# Reshaping a minibinder for UPF0235 protein DRI91_05080

The starting design was a helical minibinder of 92 residues that laid its second helix across the target, UPF0235 protein DRI91_05080 from an Aquificota bacterium. All structures and binding effects here were model predictions, and experiments might show something different.

Target: MVSWYREGNRGTIIKVKVIPRSSKPGVQGVEGEYLKVRLKSPPVEGKANRELVEVLAKVLGVSKGQVEIIRGVKGRVKEVMLSGVRPEELEDLA

Starting design: SPASFEELAENARRRLKENKDLSSDLRTALQAALFTTRRMARAQKEKGEPPSEENKRLLAEAVREGRKALRKSPNEGIRELFAQIDAALAAQ

Near the beginning of that helix, S24, T28 and Q31 rested on target K24, K58 and V59, respectively. In the middle, F35 lay against target V59, L60, E89 and L93, while L34 met target D92. Then came salt bridges: R38 to target D92, R39 and R42 to target E89, and E46 to target R86.

Each step was made on the best design so far, the baseline, and compared with it.

## Step 1: A62R

A62R was predicted to strengthen binding and entered the baseline. The alanine, on helix 3, had no lasting contact, and arginine only grazed target K58. The benefit may have been indirect: binder E65 gained a salt bridge to that lysine, A32 settled on target V59, and Q31 hydrogen-bonded to the backbone of target V27.

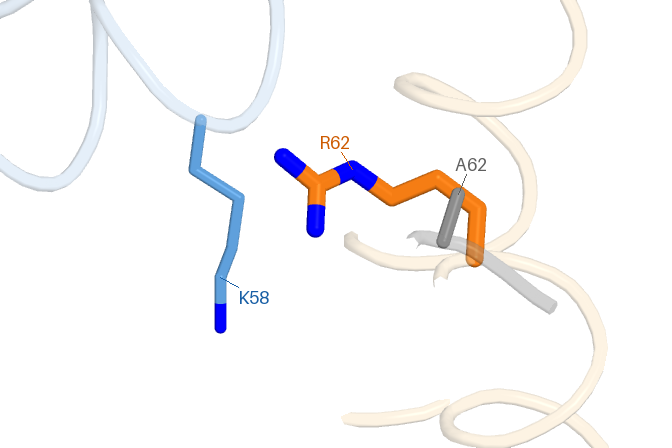
A62R beside target K58, with the old side chain gray, the new one orange and the target blue. Here and below, any dashes link polar atoms that lie close in one sampled model; the text goes by what most predictions agree on, which may be fewer bonds.

## Step 2: R38Q+R62K

R38Q+R62K left predicted binding about level, and the baseline stood. Glutamine gave up the salt bridge to target D92, while lysine brushed target K58 as arginine had. Binder R13 came to rest on D92, possibly compensating.

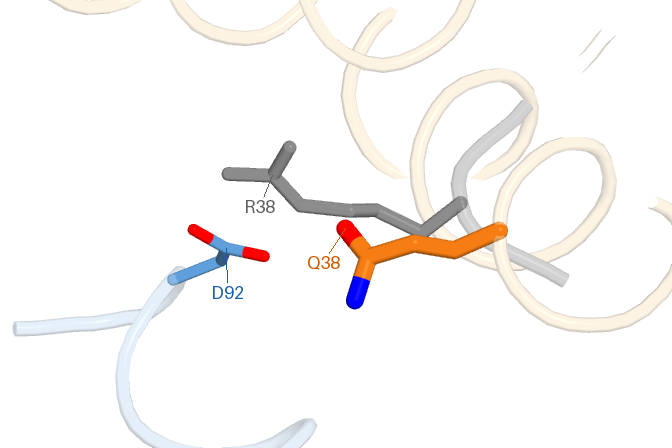
R38Q beside target D92.

## Step 3: A32W+L34Y

With A32W+L34Y, the design was far less likely to bind, by the model, and was dropped. The original residues had leaned on target V59 and D92, but the variant could not be placed reliably. Two bulky rings on helix 2 may have crowded the interface, though neither was tested alone.

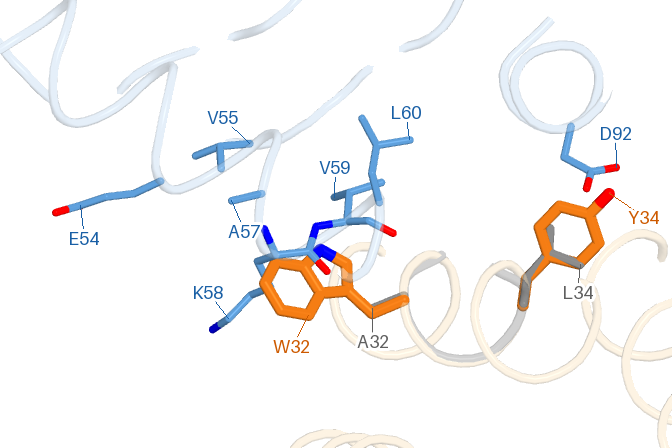
A32W+L34Y laid onto the baseline pose, near target residues including K58, V59, L60 and D92.

## Step 4: A32G+E65D

A32G+E65D was far superior by the score and became the baseline. Where alanine had pressed against target V59, glycine made a hydrogen bond to it, backbone to backbone. The shorter aspartate on helix 3 lost the salt bridge to target K58.

Binder T28 and L58 gained packing on target V59 and V62, respectively, and T36 bonded to the backbone of target G61, although Q31 lost its backbone bond. Removing a methyl group plausibly let the helix sit closer, but the gain belonged to the pair.

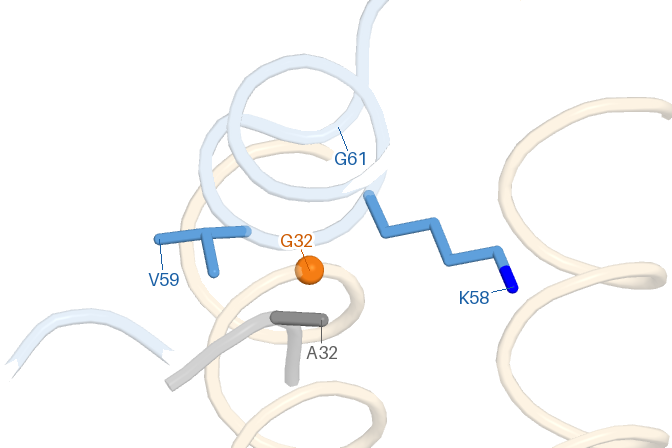
A32G near target K58, V59 and G61.

## Step 5: F35L

F35L was predicted to weaken binding and was set aside. Phenylalanine had spanned target L60, E89, D92 and L93, whereas leucine reached only L60 and D92. Lost coverage was one possible cause.

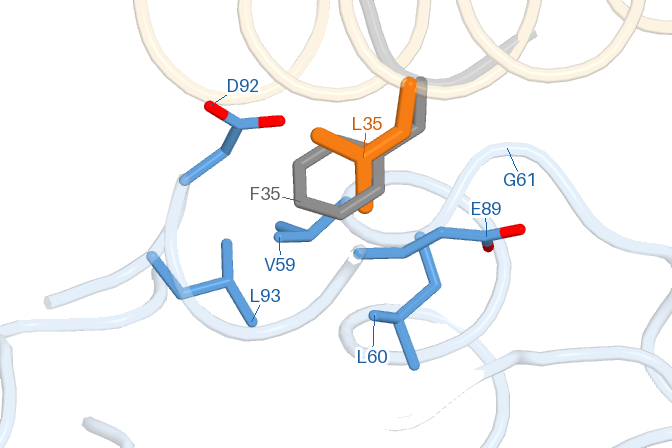
F35L among target L60, E89, D92 and L93.

## Step 6: R39L

By the model, R39L made the design much less likely to bind, so arginine stayed. It had combined a salt bridge to target E89 with hydrogen bonds to the backbone of target L60 and G61. Leucine merely skimmed target G84. The site appeared to need a long, positive hydrogen-bond donor.

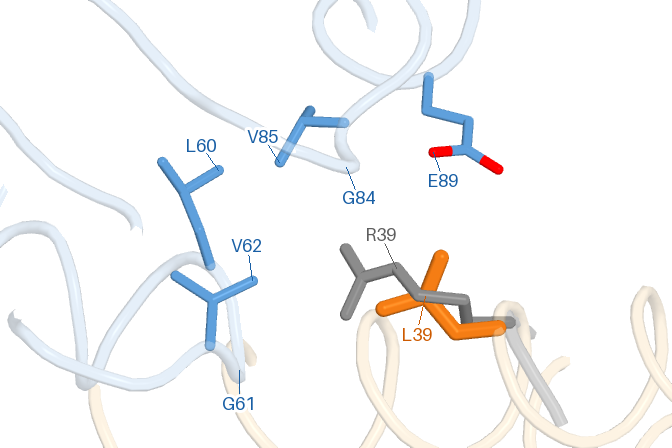
R39L near target L60, G61, G84 and E89.

## Step 7: R39W+E46V

R39W+E46V was far inferior by the score and was discarded. Tryptophan kept the backbone bonds and lay against target V62, V85 and E89, but could not form a salt bridge. Valine likewise lost the bridge to target R86. Added packing apparently could not replace the charge pairing.

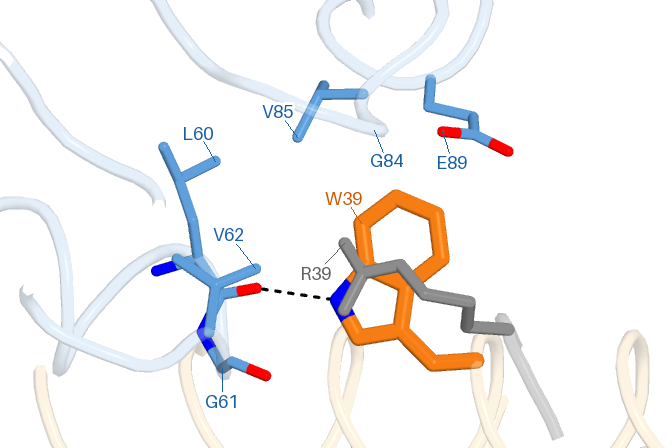
R39W among target L60, G61, V62, V85 and E89.

## Step 8: G32A+R62A

Restoring two alanines with G32A+R62A was predicted to weaken binding greatly, and the baseline held. Position 32 lost its backbone bond to target V59, and position 62 left target K58. The contacts that binder T28, T36 and L58 had gained in step 4 vanished too. Binder D65 bridged to target K58, but evidently could not sustain the earlier gains alone.

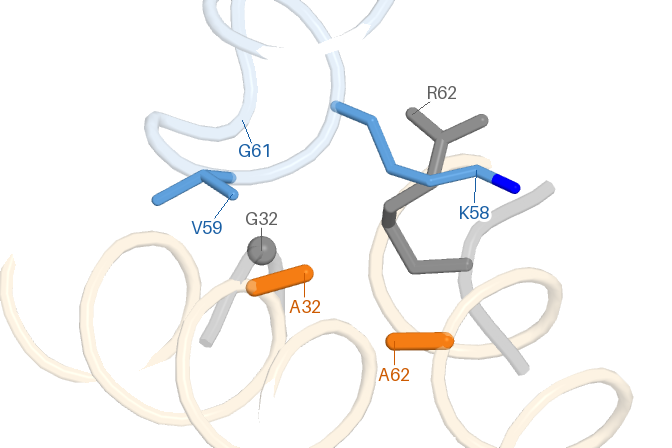
G32A+R62A near target K58, V59 and G61.

## Step 9: Q84D

Q84D made little difference to the score and was not kept. Neither side chain at this helix 4 position held any contact with the target, which probably explained the tie.

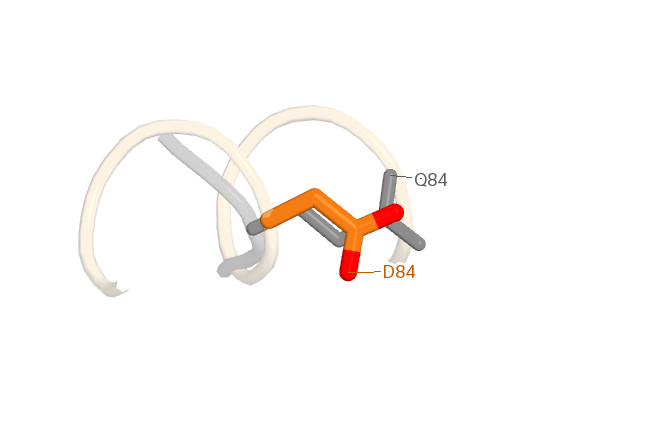
Q84D, with no target residue close enough to draw.

## Step 10: F35Y+R62D

The F35Y+R62D variant was much less likely to bind, by the model, and went no further. Tyrosine added a hydrogen bond to the backbone of target E89 but lost contact with target D92. Aspartate scarcely reached target K58, where arginine had packed, so an opposite charge did not guarantee a salt bridge. Either substitution could have caused the decline.

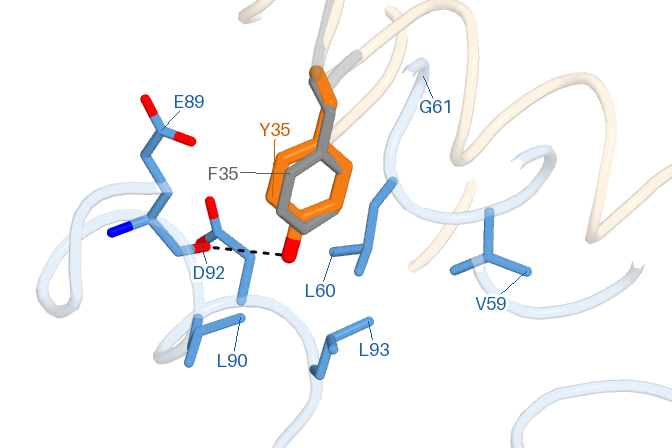
F35Y among target L60, E89, D92 and L93.

## Step 11: F35Q+R62A

F35Q+R62A scored about even with the baseline, which remained. Glutamine touched target L60 and bonded to the backbone of target E89, while alanine let go of target K58. Binder G32 and T36 lost their hydrogen bonds, and R38 gained a salt bridge to target E91. The contacts did not readily explain why these losses cost so little.

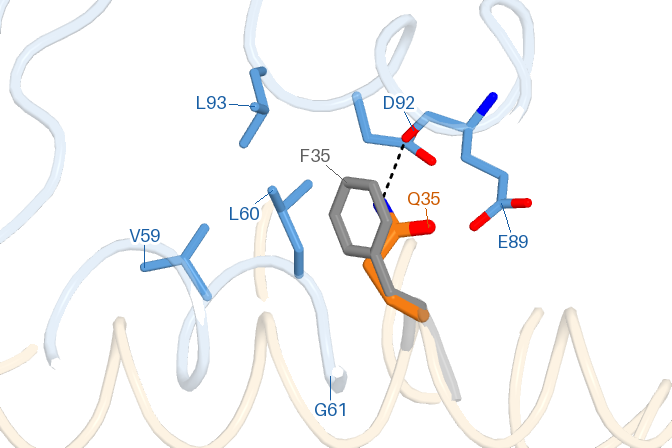
F35Q near target L60, E89, D92 and L93.

## Step 12: R27G+F35A

After R27G+F35A, the design was about as likely to bind, by the model, and neither substitution was adopted. Alanine retained only the contact with target L60. Glycine, earlier in helix 2, lost a bond to the backbone of target V27 but also removed a positive charge near target R38. Relief of that repulsion may have offset the lost packing.

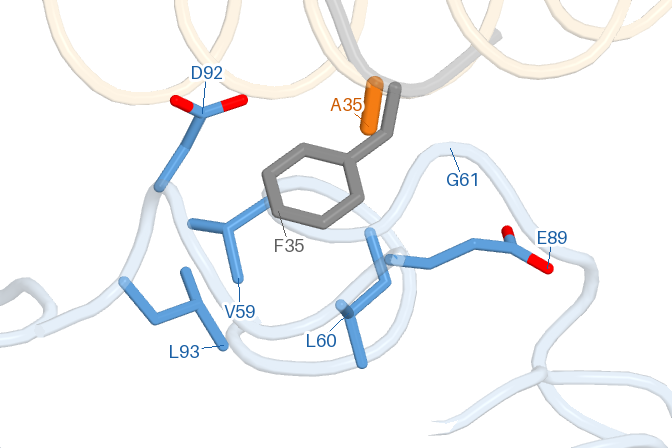
F35A near target L60, E89, D92 and L93.

## Step 13: R62Q

R62Q proved inferior by the score and was rejected. Arginine's packing on target K58 gave way to a faint touch on target G61, and binder T36, R42 and L58 each lost a contact. Arginine may have helped seat the binder, although step 11 showed it was not always required.

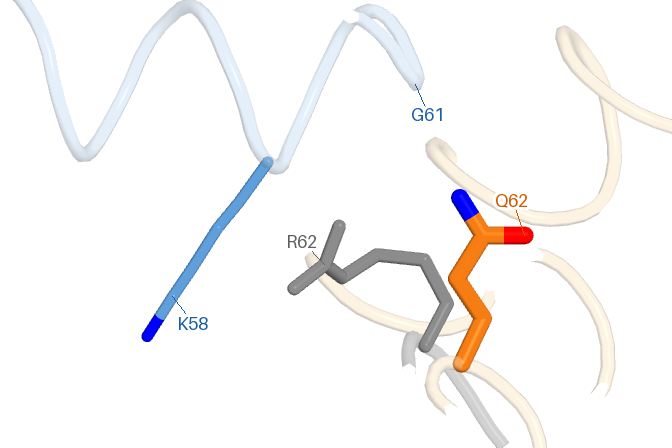
R62Q beside target K58 and G61.

## Step 14: R27Q+R42L

Predicted binding hardly moved with R27Q+R42L, and the baseline stayed. Glutamine lost the backbone bond to target V27, and leucine lost the salt bridge to target E89. The two arginines had also sat near like charges, target R38 and R86, so lost attraction and relieved repulsion may have cancelled.

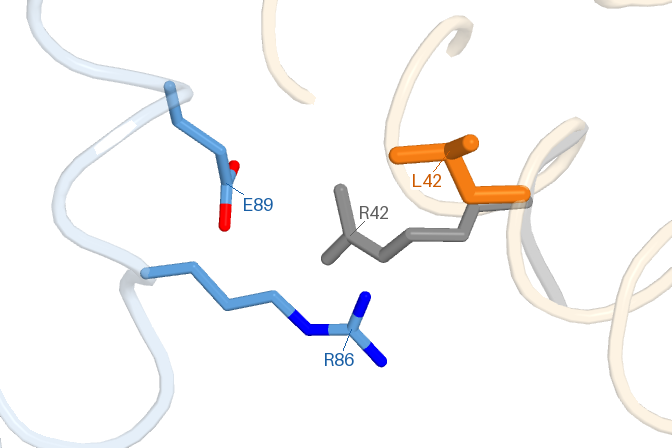
R42L beside target R86 and E89.

## Step 15: F35M+K47S

F35M+K47S was comparable by the score and was not carried forward. Flexible methionine covered target L60, E89 and D92, missing only L93, and so seemed a workable stand-in for the ring. Position 47, late in helix 2, had no lasting contact before or after.

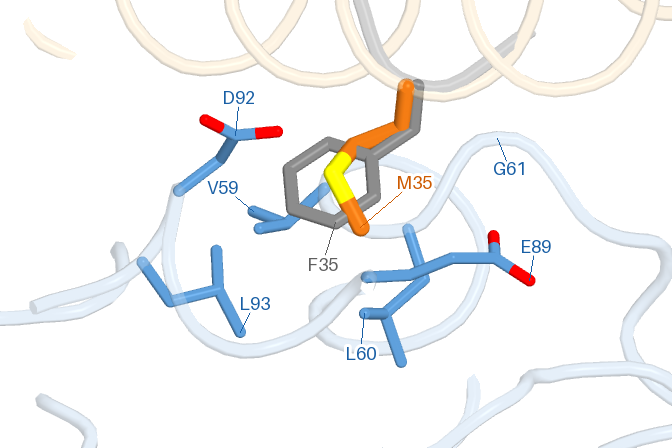
F35M among target L60, E89, D92 and L93.

## Step 16: L58Q

L58Q was predicted to leave binding much as it was, so leucine remained on helix 3. Glutamine preserved the packing on target V62 and added target G61, while binder T36 lost its bond to that glycine. This site seemed to tolerate a polar side chain.

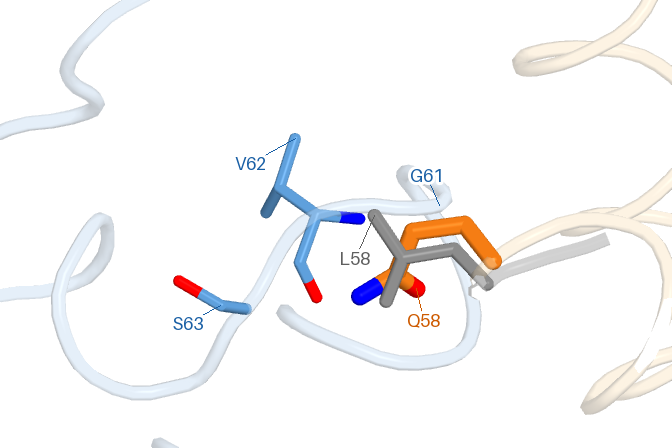
L58Q near target G61, V62 and S63.

## Step 17: T28I+R38I

T28I+R38I made the design more likely to bind, by the model, and both joined the baseline. I28 kept threonine's contacts with target K58 and V59 and extended to target G26. I38 surrendered the salt bridge to target D92. Broader nonpolar packing at position 28 was a plausible cause, though neither substitution was isolated.

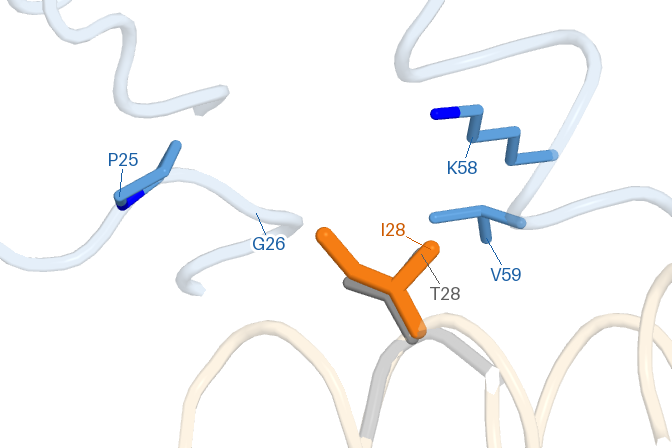
T28I among target P25, G26, K58 and V59.

## Step 18: S24D+F35Y

Binding was predicted to weaken with S24D+F35Y, and the pair was left out. Aspartate gained a salt bridge to target R38 but lost serine's packing and backbone bond with target P25. Tyrosine kept the ring's contacts and bonded to the backbone of target L93. The new polar contacts may not have repaid the cost of shedding water.

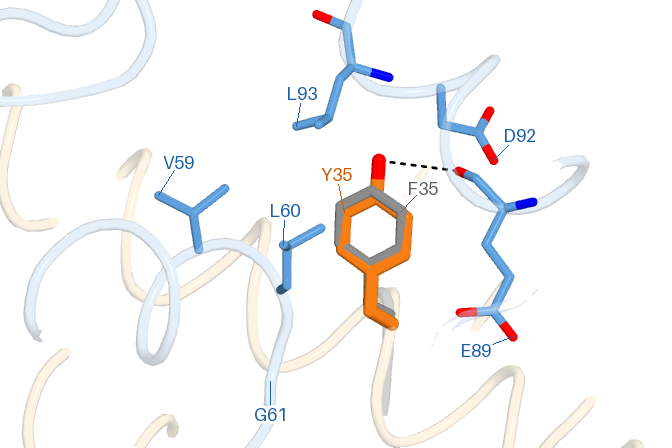
F35Y near target L60, E89, D92 and L93.

## The final design: T28I+A32G+R38I+A62R+E65D

The best design came from step 17. It was far superior to the start by the score, and its interface was predicted with confidence.

Final design: SPASFEELAENARRRLKENKDLSSDLRIALQGALFTTIRMARAQKEKGEPPSEENKRLLAERVRDGRKALRKSPNEGIRELFAQIDAALAAQ

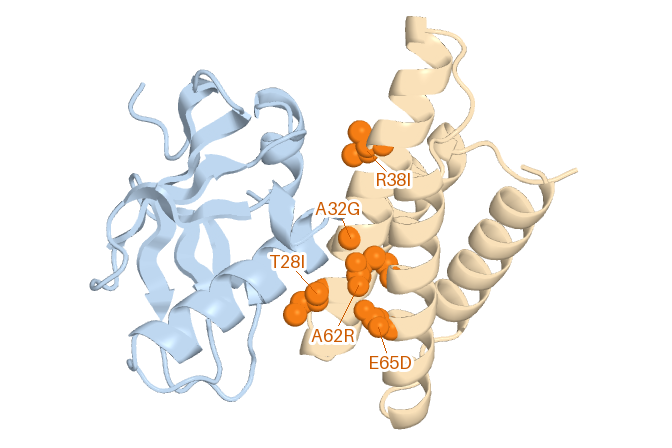
The final complex, with the target pale blue, the binder pale orange and the side chains changed from the start as orange spheres.

## What this target wanted from a binder

The predictions favored a helix lying close against target K58 through G61. That meant glycine at binder position 32, for a backbone bond to target V59, with isoleucine at 28 for packing, though each arrived with a partner substitution. Binder S24 and T36 supplied hydrogen bonds to the target backbone, and R62 supported the fit from helix 3.

The clearest preference was for arginine at binder position 39, joining the target backbone to target E89. At binder position 35, phenylalanine was never bettered, although methionine, glutamine and alanine were tolerated in pairs. The salt bridges from binder R38 and R42 appeared dispensable, while the one from E46 was never tested alone.

On the binder, the predictions argued against hydrophobic replacements at 39, leucine at 35 and glutamine at 62. With less certainty about the individual substitutions, they also disfavored bulky rings at 32 and 34, tyrosine at 35, and aspartate at 24 or 62.